# A minibinder for an ArsR-family regulator

Our target is a DNA-binding transcriptional regulator of the ArsR family from Microlunatus, possibly just one domain of the protein. The site is mostly helical, with aromatic and aliphatic side chains interspersed with arginines.

Target sequence: MAKYSLEEIRQLAGALAADSRLLIIDRLRSGPATSTELAASAGIGLPAVQKQLAVLQRVGLIASTKQGRVVIHRLQPERMDVLADWIRTRTSFWRNSFATLESALDTATKGH

We begin with a 69-residue minibinder that lays two helices against it.

Starting binder: SLALMKKDFRRAERYVNEFAKLIADAEDDDDDDDDDDDEARKRRLRAILKFLDEIRKDMKETISIASMI

This is the structural model for those sequences.
């Protein structure tokens, strides 16, 4: 059963396909952060980081909450796991299929 | 990991060639033997090749997505 649509997977992968967004993700692995902290970590200005955060938020890779006068951003690690699990599931299926096919090929070439 | 997936794709191509060869060999013998077991074997080999084609398409798609990361 496909748990996620291919379009969903493409959107997640696309959100991770920029250096500034990877730097933001890397900083958030260490804990929650403000937009100003993330701008510093990504080496970009505050307006630019807000655009990058919107991309990450749209696909659910981060969650943002207001705490007093500032917005705190944090990773949603379960969304990162979606992409890794999707790739792992497909590659495991391929390799299991190869074992079956190799046995079938051996039988077909040797055993009648 | 991307390199490993591409290696898996090349392995799938080798299996396609091997099973296609088995089908070609079986069809060359077809006129000599009208056995139901022989036709079932040929049908099974063709099903395997179709399954391999589906796997190859899945690999191309997965590799394309992984290359974005």
């Amino acid at each position: 059963m496909a748990k996620y649509s291919l379009e969903e997977i493409r959107q997640l992968a696309g959100a991770l396909a920029a250096d500034s967004r990877l730097l933001i993700i890397d900083r958030l692995r260490s804990g929650p952060a403000t937009s100003t902290e993330l701008a510093a970590s990504a080496g970009i200005g505050l307006p630019a980081v807000q655009k990058q955060l919107a991309v990450l938020q749209r696909v659910g890779l981060i969650a943002s909450t207001k705490q007093g006068r500032v917005v705190i951003h944090r990773l949603q690690p379960e969304r990162m796991d979606v992409l890794a699990d999707w790739i792992r599931t497909r590659t495991s299926f391929w390799r299991n299929s190869f074992a079956t096919l190799e046995s079938a090929l051996d039988t077909a070439t040797k055993g009648h | 990991s991307l390199a490993l997936m591409k290696k898996d794709f090349r392995r799938a191509e080798r299996y396609v060639n091997e099973f296609a060869k088995l089908i070609a060999d079986a069809e060359d013998d077809d006129d000599d033997d009208d056995d139901d077991d022989d036709e079932a074997r040929k049908r099974r080999l063709r099903a395997i090749l179709k399954f391999l084609d589906e796997i190859r398409k899945d690999m191309k798609e997965t590799i394309s997505i992984a290359s974005m990361i």

All structures and binding outcomes here are computed, and none has been measured. Each design makes replacements in the best binder so far, which we call the template, and is compared with it.

## The second helix and the target's aromatic residues

We start with I55E and E61I. The binder's Ile55 grazes the target's Phe93, Trp94 and Ser97, while its Glu61 forms a salt bridge with the target's Arg90. The pair is predicted to weaken binding greatly, and no reliable pose emerges. Putting a charge beside aromatic rings and removing a salt bridge could both be costly.

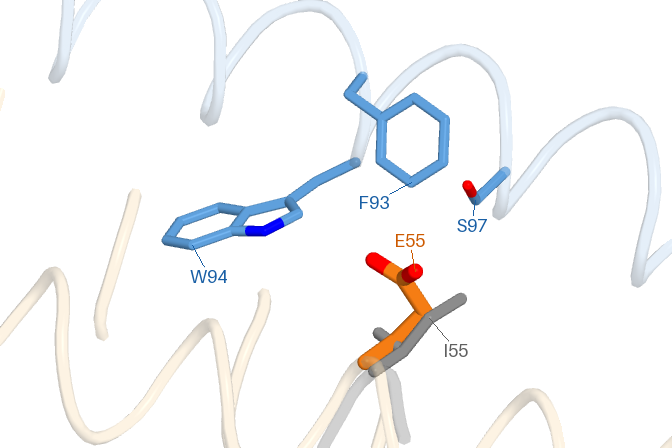
I55E beside the target's Phe93, Trp94 and Ser97, with the old side chain gray, the new one orange and target residues blue. Here and below, any dashes link polar atoms that lie close in one sampled model; only those that persist from model to model count as bonds in the text.

Next come F51Y and A66F. Phe51 rests on the target's Phe93 and Ser97, and Ala66 just reaches its Ile87. This design is predicted to bind far worse, with no dependable placement. The added hydroxyl may lack a partner, or the new ring may lack room.

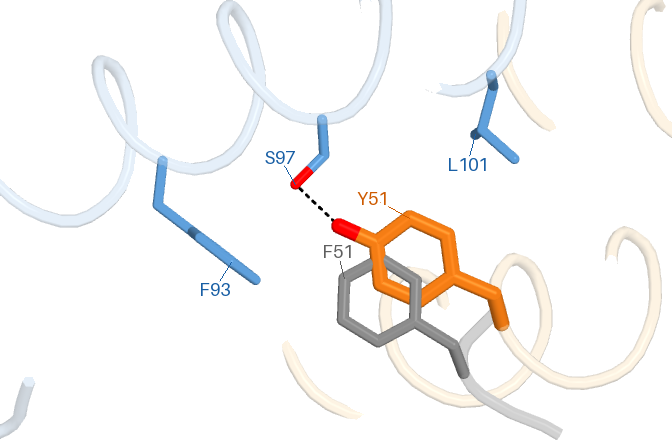
F51Y with the target's Phe93, Ser97 and Leu101.

Now take M59K and M68Y. Met59 lies against the target's Trp94 and Phe98, and Met68 against its Ala13. Predicted binding falls sharply, and the complex is uncertain. Lysine may bury a charge where methionine offers a nonpolar surface, though tyrosine could also contribute.

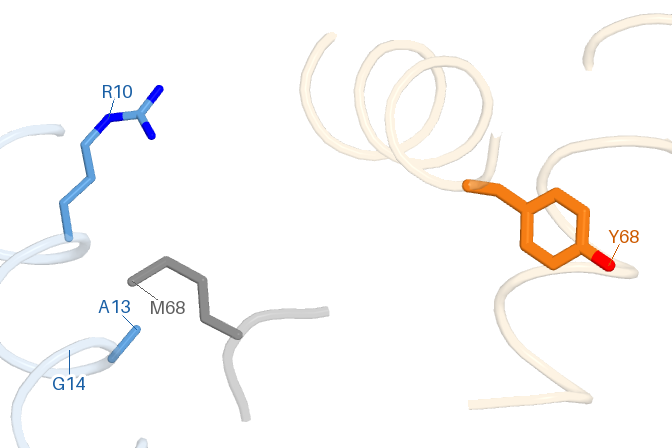
M68Y laid onto the template's pose, near the target's Arg10, Ala13 and Gly14.

I55V and M68F revisit the light contact around the target's Phe93 and the contact with its Ala13. Together they are predicted to weaken binding severely, leaving no trustworthy pose. Both stay hydrophobic, so shape may matter: valine is shorter than isoleucine, and phenylalanine is stiffer than methionine.

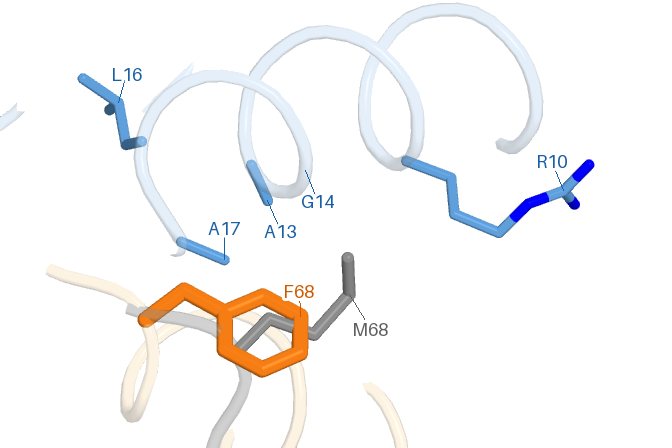
M68F with the target's Arg10, Ala13, Gly14, Leu16 and Ala17.

## Across both binder helices

Consider D8E with S64V. Asp8 touches the target's Trp94 and Phe98 and pairs with its Arg95, while Ser64 brushes its Arg10. The prediction is much worse binding, without a settled pose. Glutamate keeps the charge but reaches farther, perhaps upsetting the salt bridge, and valine is less comfortable in a helix than many residues.

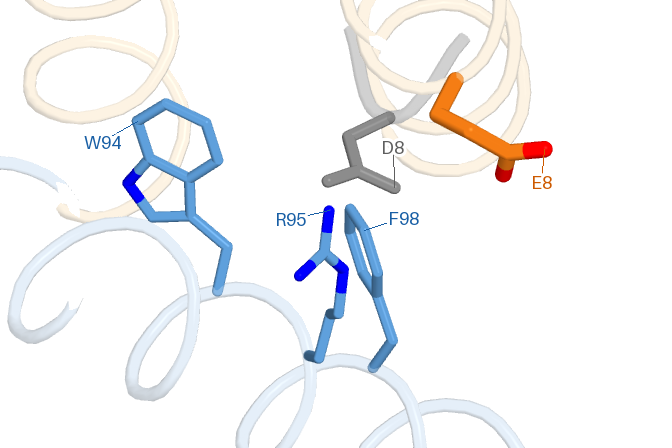
D8E laid onto the template's pose, by the target's Trp94, Arg95 and Phe98.

E18D shortens a side chain resting on the target's Leu105, and I55L reshapes the one skimming its Phe93, Trp94 and Ser97. This design is predicted to bind much worse and cannot be placed reliably. Aspartate's low helix propensity or leucine's different branching might be responsible.

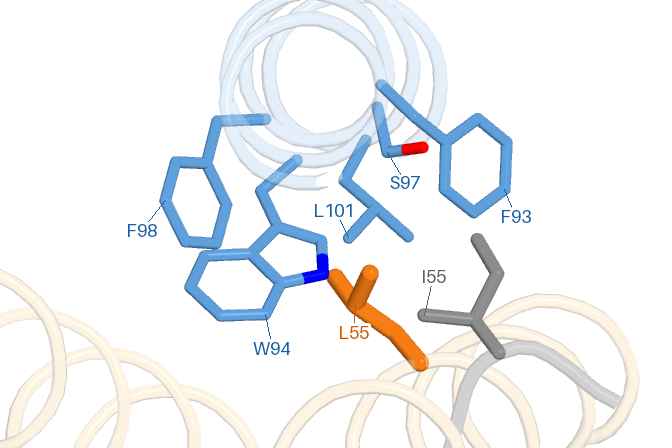
I55L among the target's Phe93, Trp94, Ser97, Phe98 and Leu101.

With M5R and M68I, we change the methionine against the target's Ile87, Thr91 and Trp94, and the one against its Ala13. A large loss of binding is predicted, and the pose is unresolved. Arginine brings charge to a largely nonpolar patch, while isoleucine may fit less readily than flexible methionine.

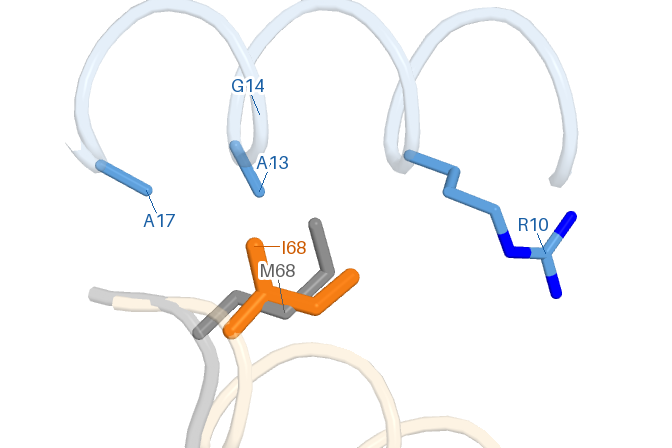
M68I near the target's Arg10, Ala13, Gly14 and Ala17.

Then we have E18W and L22T. Both original residues touch the target's Leu105, and Leu22 also meets its Thr109. The replacements are predicted to weaken binding drastically, with no convincing arrangement. Tryptophan may crowd this spot, or threonine may cover it poorly and destabilize the helix.

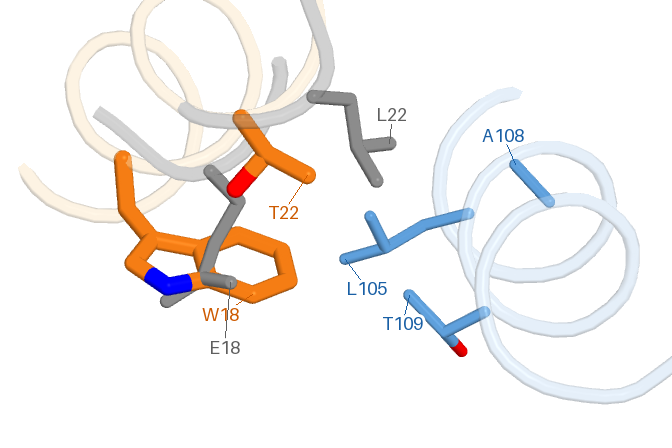
L22T and E18W laid onto the template's pose, with the target's Leu105, Ala108 and Thr109.

Let's turn to R56F and I65V. Arg56 has no lasting target contact, while Ile65 sits against the target's Ile9, Arg10 and Trp86. This design is predicted to bind better and becomes the template, carrying both replacements forward. Val65 keeps the target's Ile9 and Trp86 but releases Arg10, and Phe56 makes no steady contact. Elsewhere, the binder's Asp58 gains a backbone hydrogen bond to the target's Arg90, and its Met5 loses the target's Ile87. The helix may seat more favorably, but we cannot credit either replacement alone.

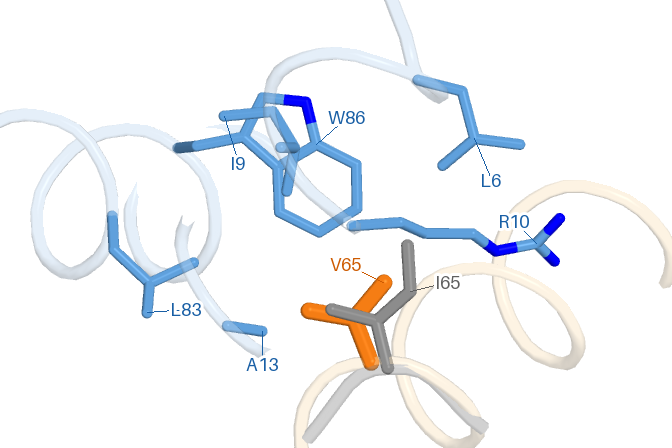
I65V with the target's Leu6, Ile9, Arg10, Ala13, Leu83 and Trp86.

D31G, in the binder's loop, comes with A66V. Neither original residue steadily touches the target in this template. Predicted binding is far weaker. Val66 reaches the target's Ile87, but the pose shifts and the binder's Ile69 leaves the target's Leu83. As with phenylalanine earlier, extra bulk at 66 may displace the helix, although glycine could also loosen the loop.

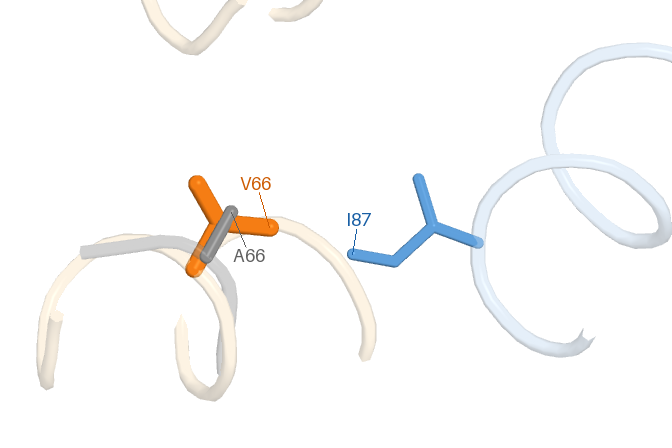
A66V beside the target's Ile87.

## The target's C-terminal stretch, from Arg90 onward

E18A trims the glutamate on the target's Leu105, and D30A changes a loop residue with no stable target contact. Predicted binding is essentially unchanged, so the template stays. Ala18 still touches the target's Leu105, and Ala30 makes no steady contact, suggesting that this interaction needs only the base of the side chain at 18.

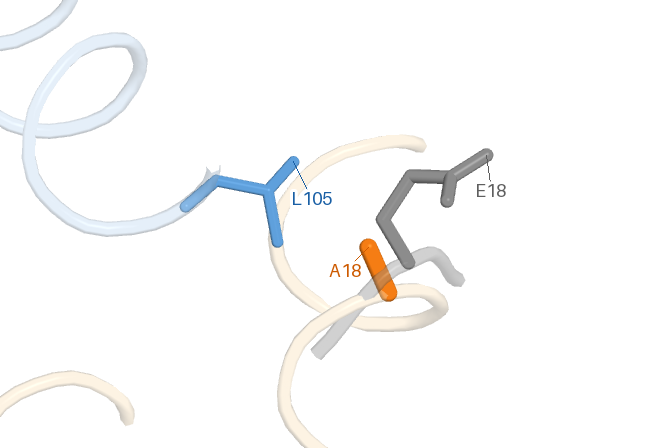
E18A against the target's Leu105.

Now E18A, at that same Leu105 contact, is paired with V16Y, where valine has no regular target partner. The combination is predicted to strengthen binding, and both replacements enter the template. Ala18 retains its contact, Tyr16 gains none, and the binder's Leu22 loses the target's Thr109. The contacts don't explain the gain. The previous design points toward an indirect effect of tyrosine, but V16Y is never tested alone.

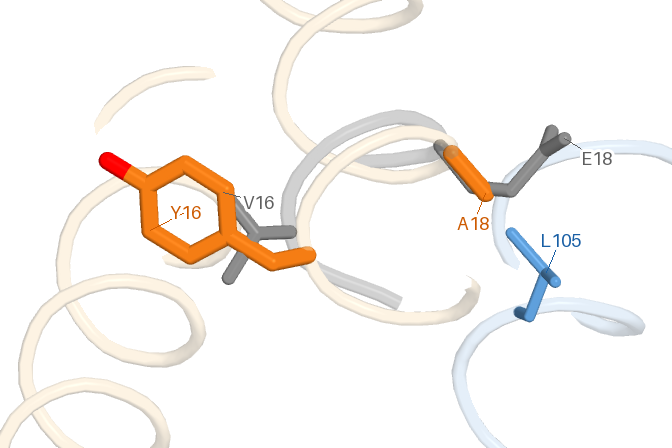
E18A and V16Y, with the target's Leu105.

In R11K with F19L, we replace an arginine lying on the target's Phe98 and a ring spanning its Leu101, Ala104 and Leu105. The design is predicted to bind far worse. Lys11 keeps its partner, but Leu19 reaches only Leu105. The binder's Ala18 also loses the target's Leu105, and its Ile55 loses Phe93. Leucine probably covers too little of this hydrophobic patch.

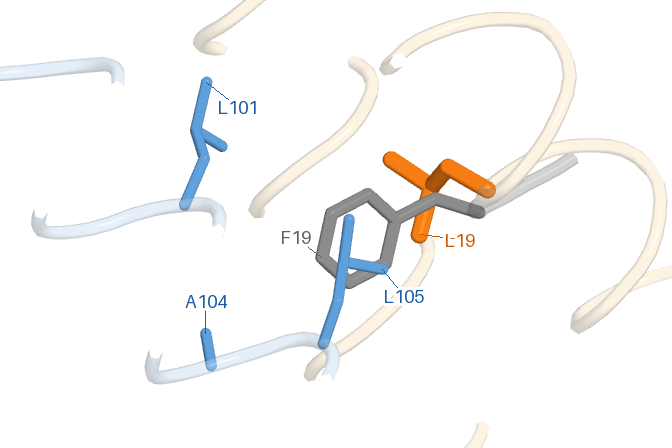
F19L with the target's Leu101, Ala104 and Leu105.

D8E returns, alongside F51K. Asp8 contacts the target's Trp94, Arg95 and Phe98, and Phe51 its Phe93 and Ser97. These replacements are predicted to weaken binding markedly. Glu8 keeps only Phe98, losing the salt bridge, and Lys51 merely grazes Ser97. The binder's Ile55 now rests on the target's Ser97, but its Tyr15 and Arg41 lose hydrogen bonds to the target backbone. Both the acid's length and the ring's packing may matter.

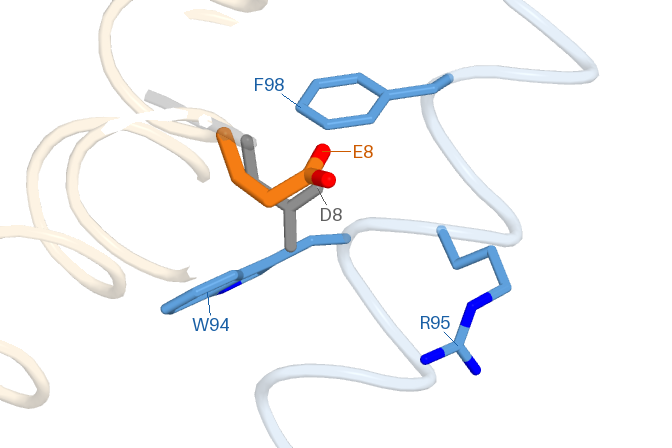
D8E near the target's Trp94, Arg95 and Phe98.

What about F19K and R41Y? Phe19 covers the target's Leu101, Ala104 and Leu105, while Arg41 hydrogen-bonds to the backbone of its Ala108 and leans on its His112. Binding is predicted to be much worse, and no credible pose is found. Like leucine, lysine lacks the ring's broad surface, and tyrosine may not reproduce arginine's hydrogen bond.

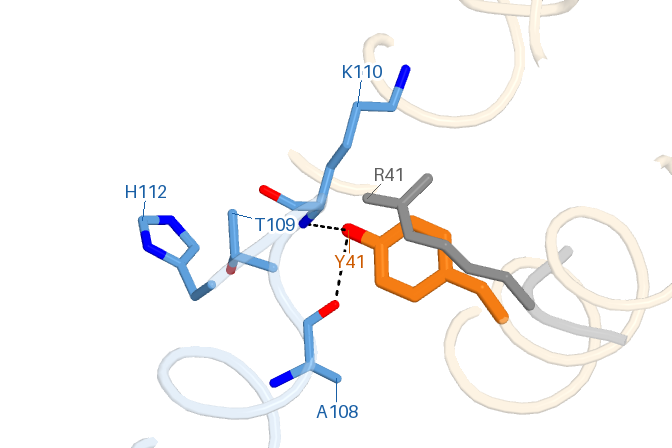
R41Y with the target's Ala108, Thr109, Lys110 and His112.

D58S and K60E bring us to the target's Arg90. Asp58 packs against it, forms a salt bridge and a backbone hydrogen bond with it, and also hydrogen-bonds to the target's Trp94. Lys60 has no steady partner. Predicted binding stays about level, and the template stands. Ser58 loses the salt bridge but hydrogen-bonds to both target residues, while Glu60 makes no lasting contact. The binder's Asp8 and Ile55 gain packing on the target's Arg95 and Trp94, respectively. Hydrogen bonding may therefore suffice at 58.

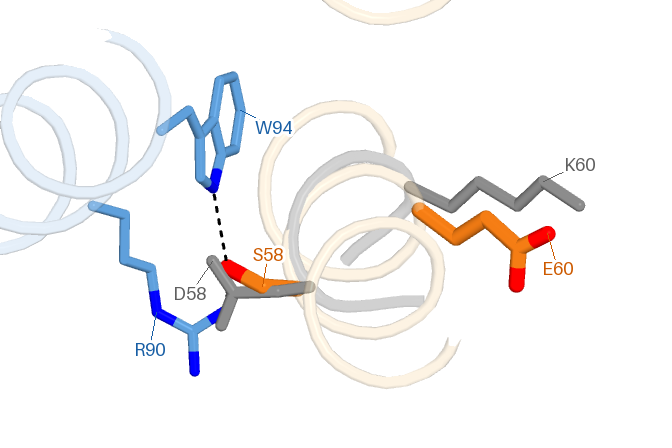
D58S and K60E, with the target's Arg90 and Trp94.

## The whole interface

The best design carries V16Y, E18A, R56F and I65V. It is predicted to bind far better than the starting binder, with a confidently modelled interface.

Final binder: SLALMKKDFRRAERYYNAFAKLIADAEDDDDDDDDDDDEARKRRLRAILKFLDEIFKDMKETISVASMI

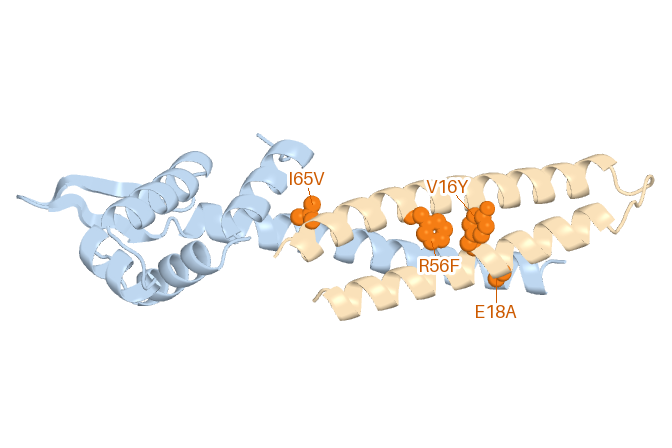
The final complex, with the target pale blue, the binder pale orange and side chains that differ from the start as orange spheres.

So what does this target want? Because replacements come in pairs, single-position preferences remain inferences. The predictions favor broad hydrophobic coverage: the binder's Phe19 over the target's Leu101, Ala104 and Leu105, Phe51 and Ile55 on its Phe93, Met59 on its Trp94 and Phe98, and Met5 on its Ile87 and Trp94. The binder's Tyr15, never varied, adds packing and hydrogen bonds around the target's Phe98 and Glu102.

Among polar contacts, they favor a short acid at binder position 8 for the target's Arg95, glutamate at 61 and a hydrogen-bonding side chain at 58 for its Arg90, and arginine at 41 for its Ala108 backbone. Small residues suit binder positions 18 and 66, valine suits 65, and flexible methionine suits 68. The predictions argue against charges on the hydrophobic contacts, extra bulk at 66, and assuming that a chemically similar side chain will fit as well.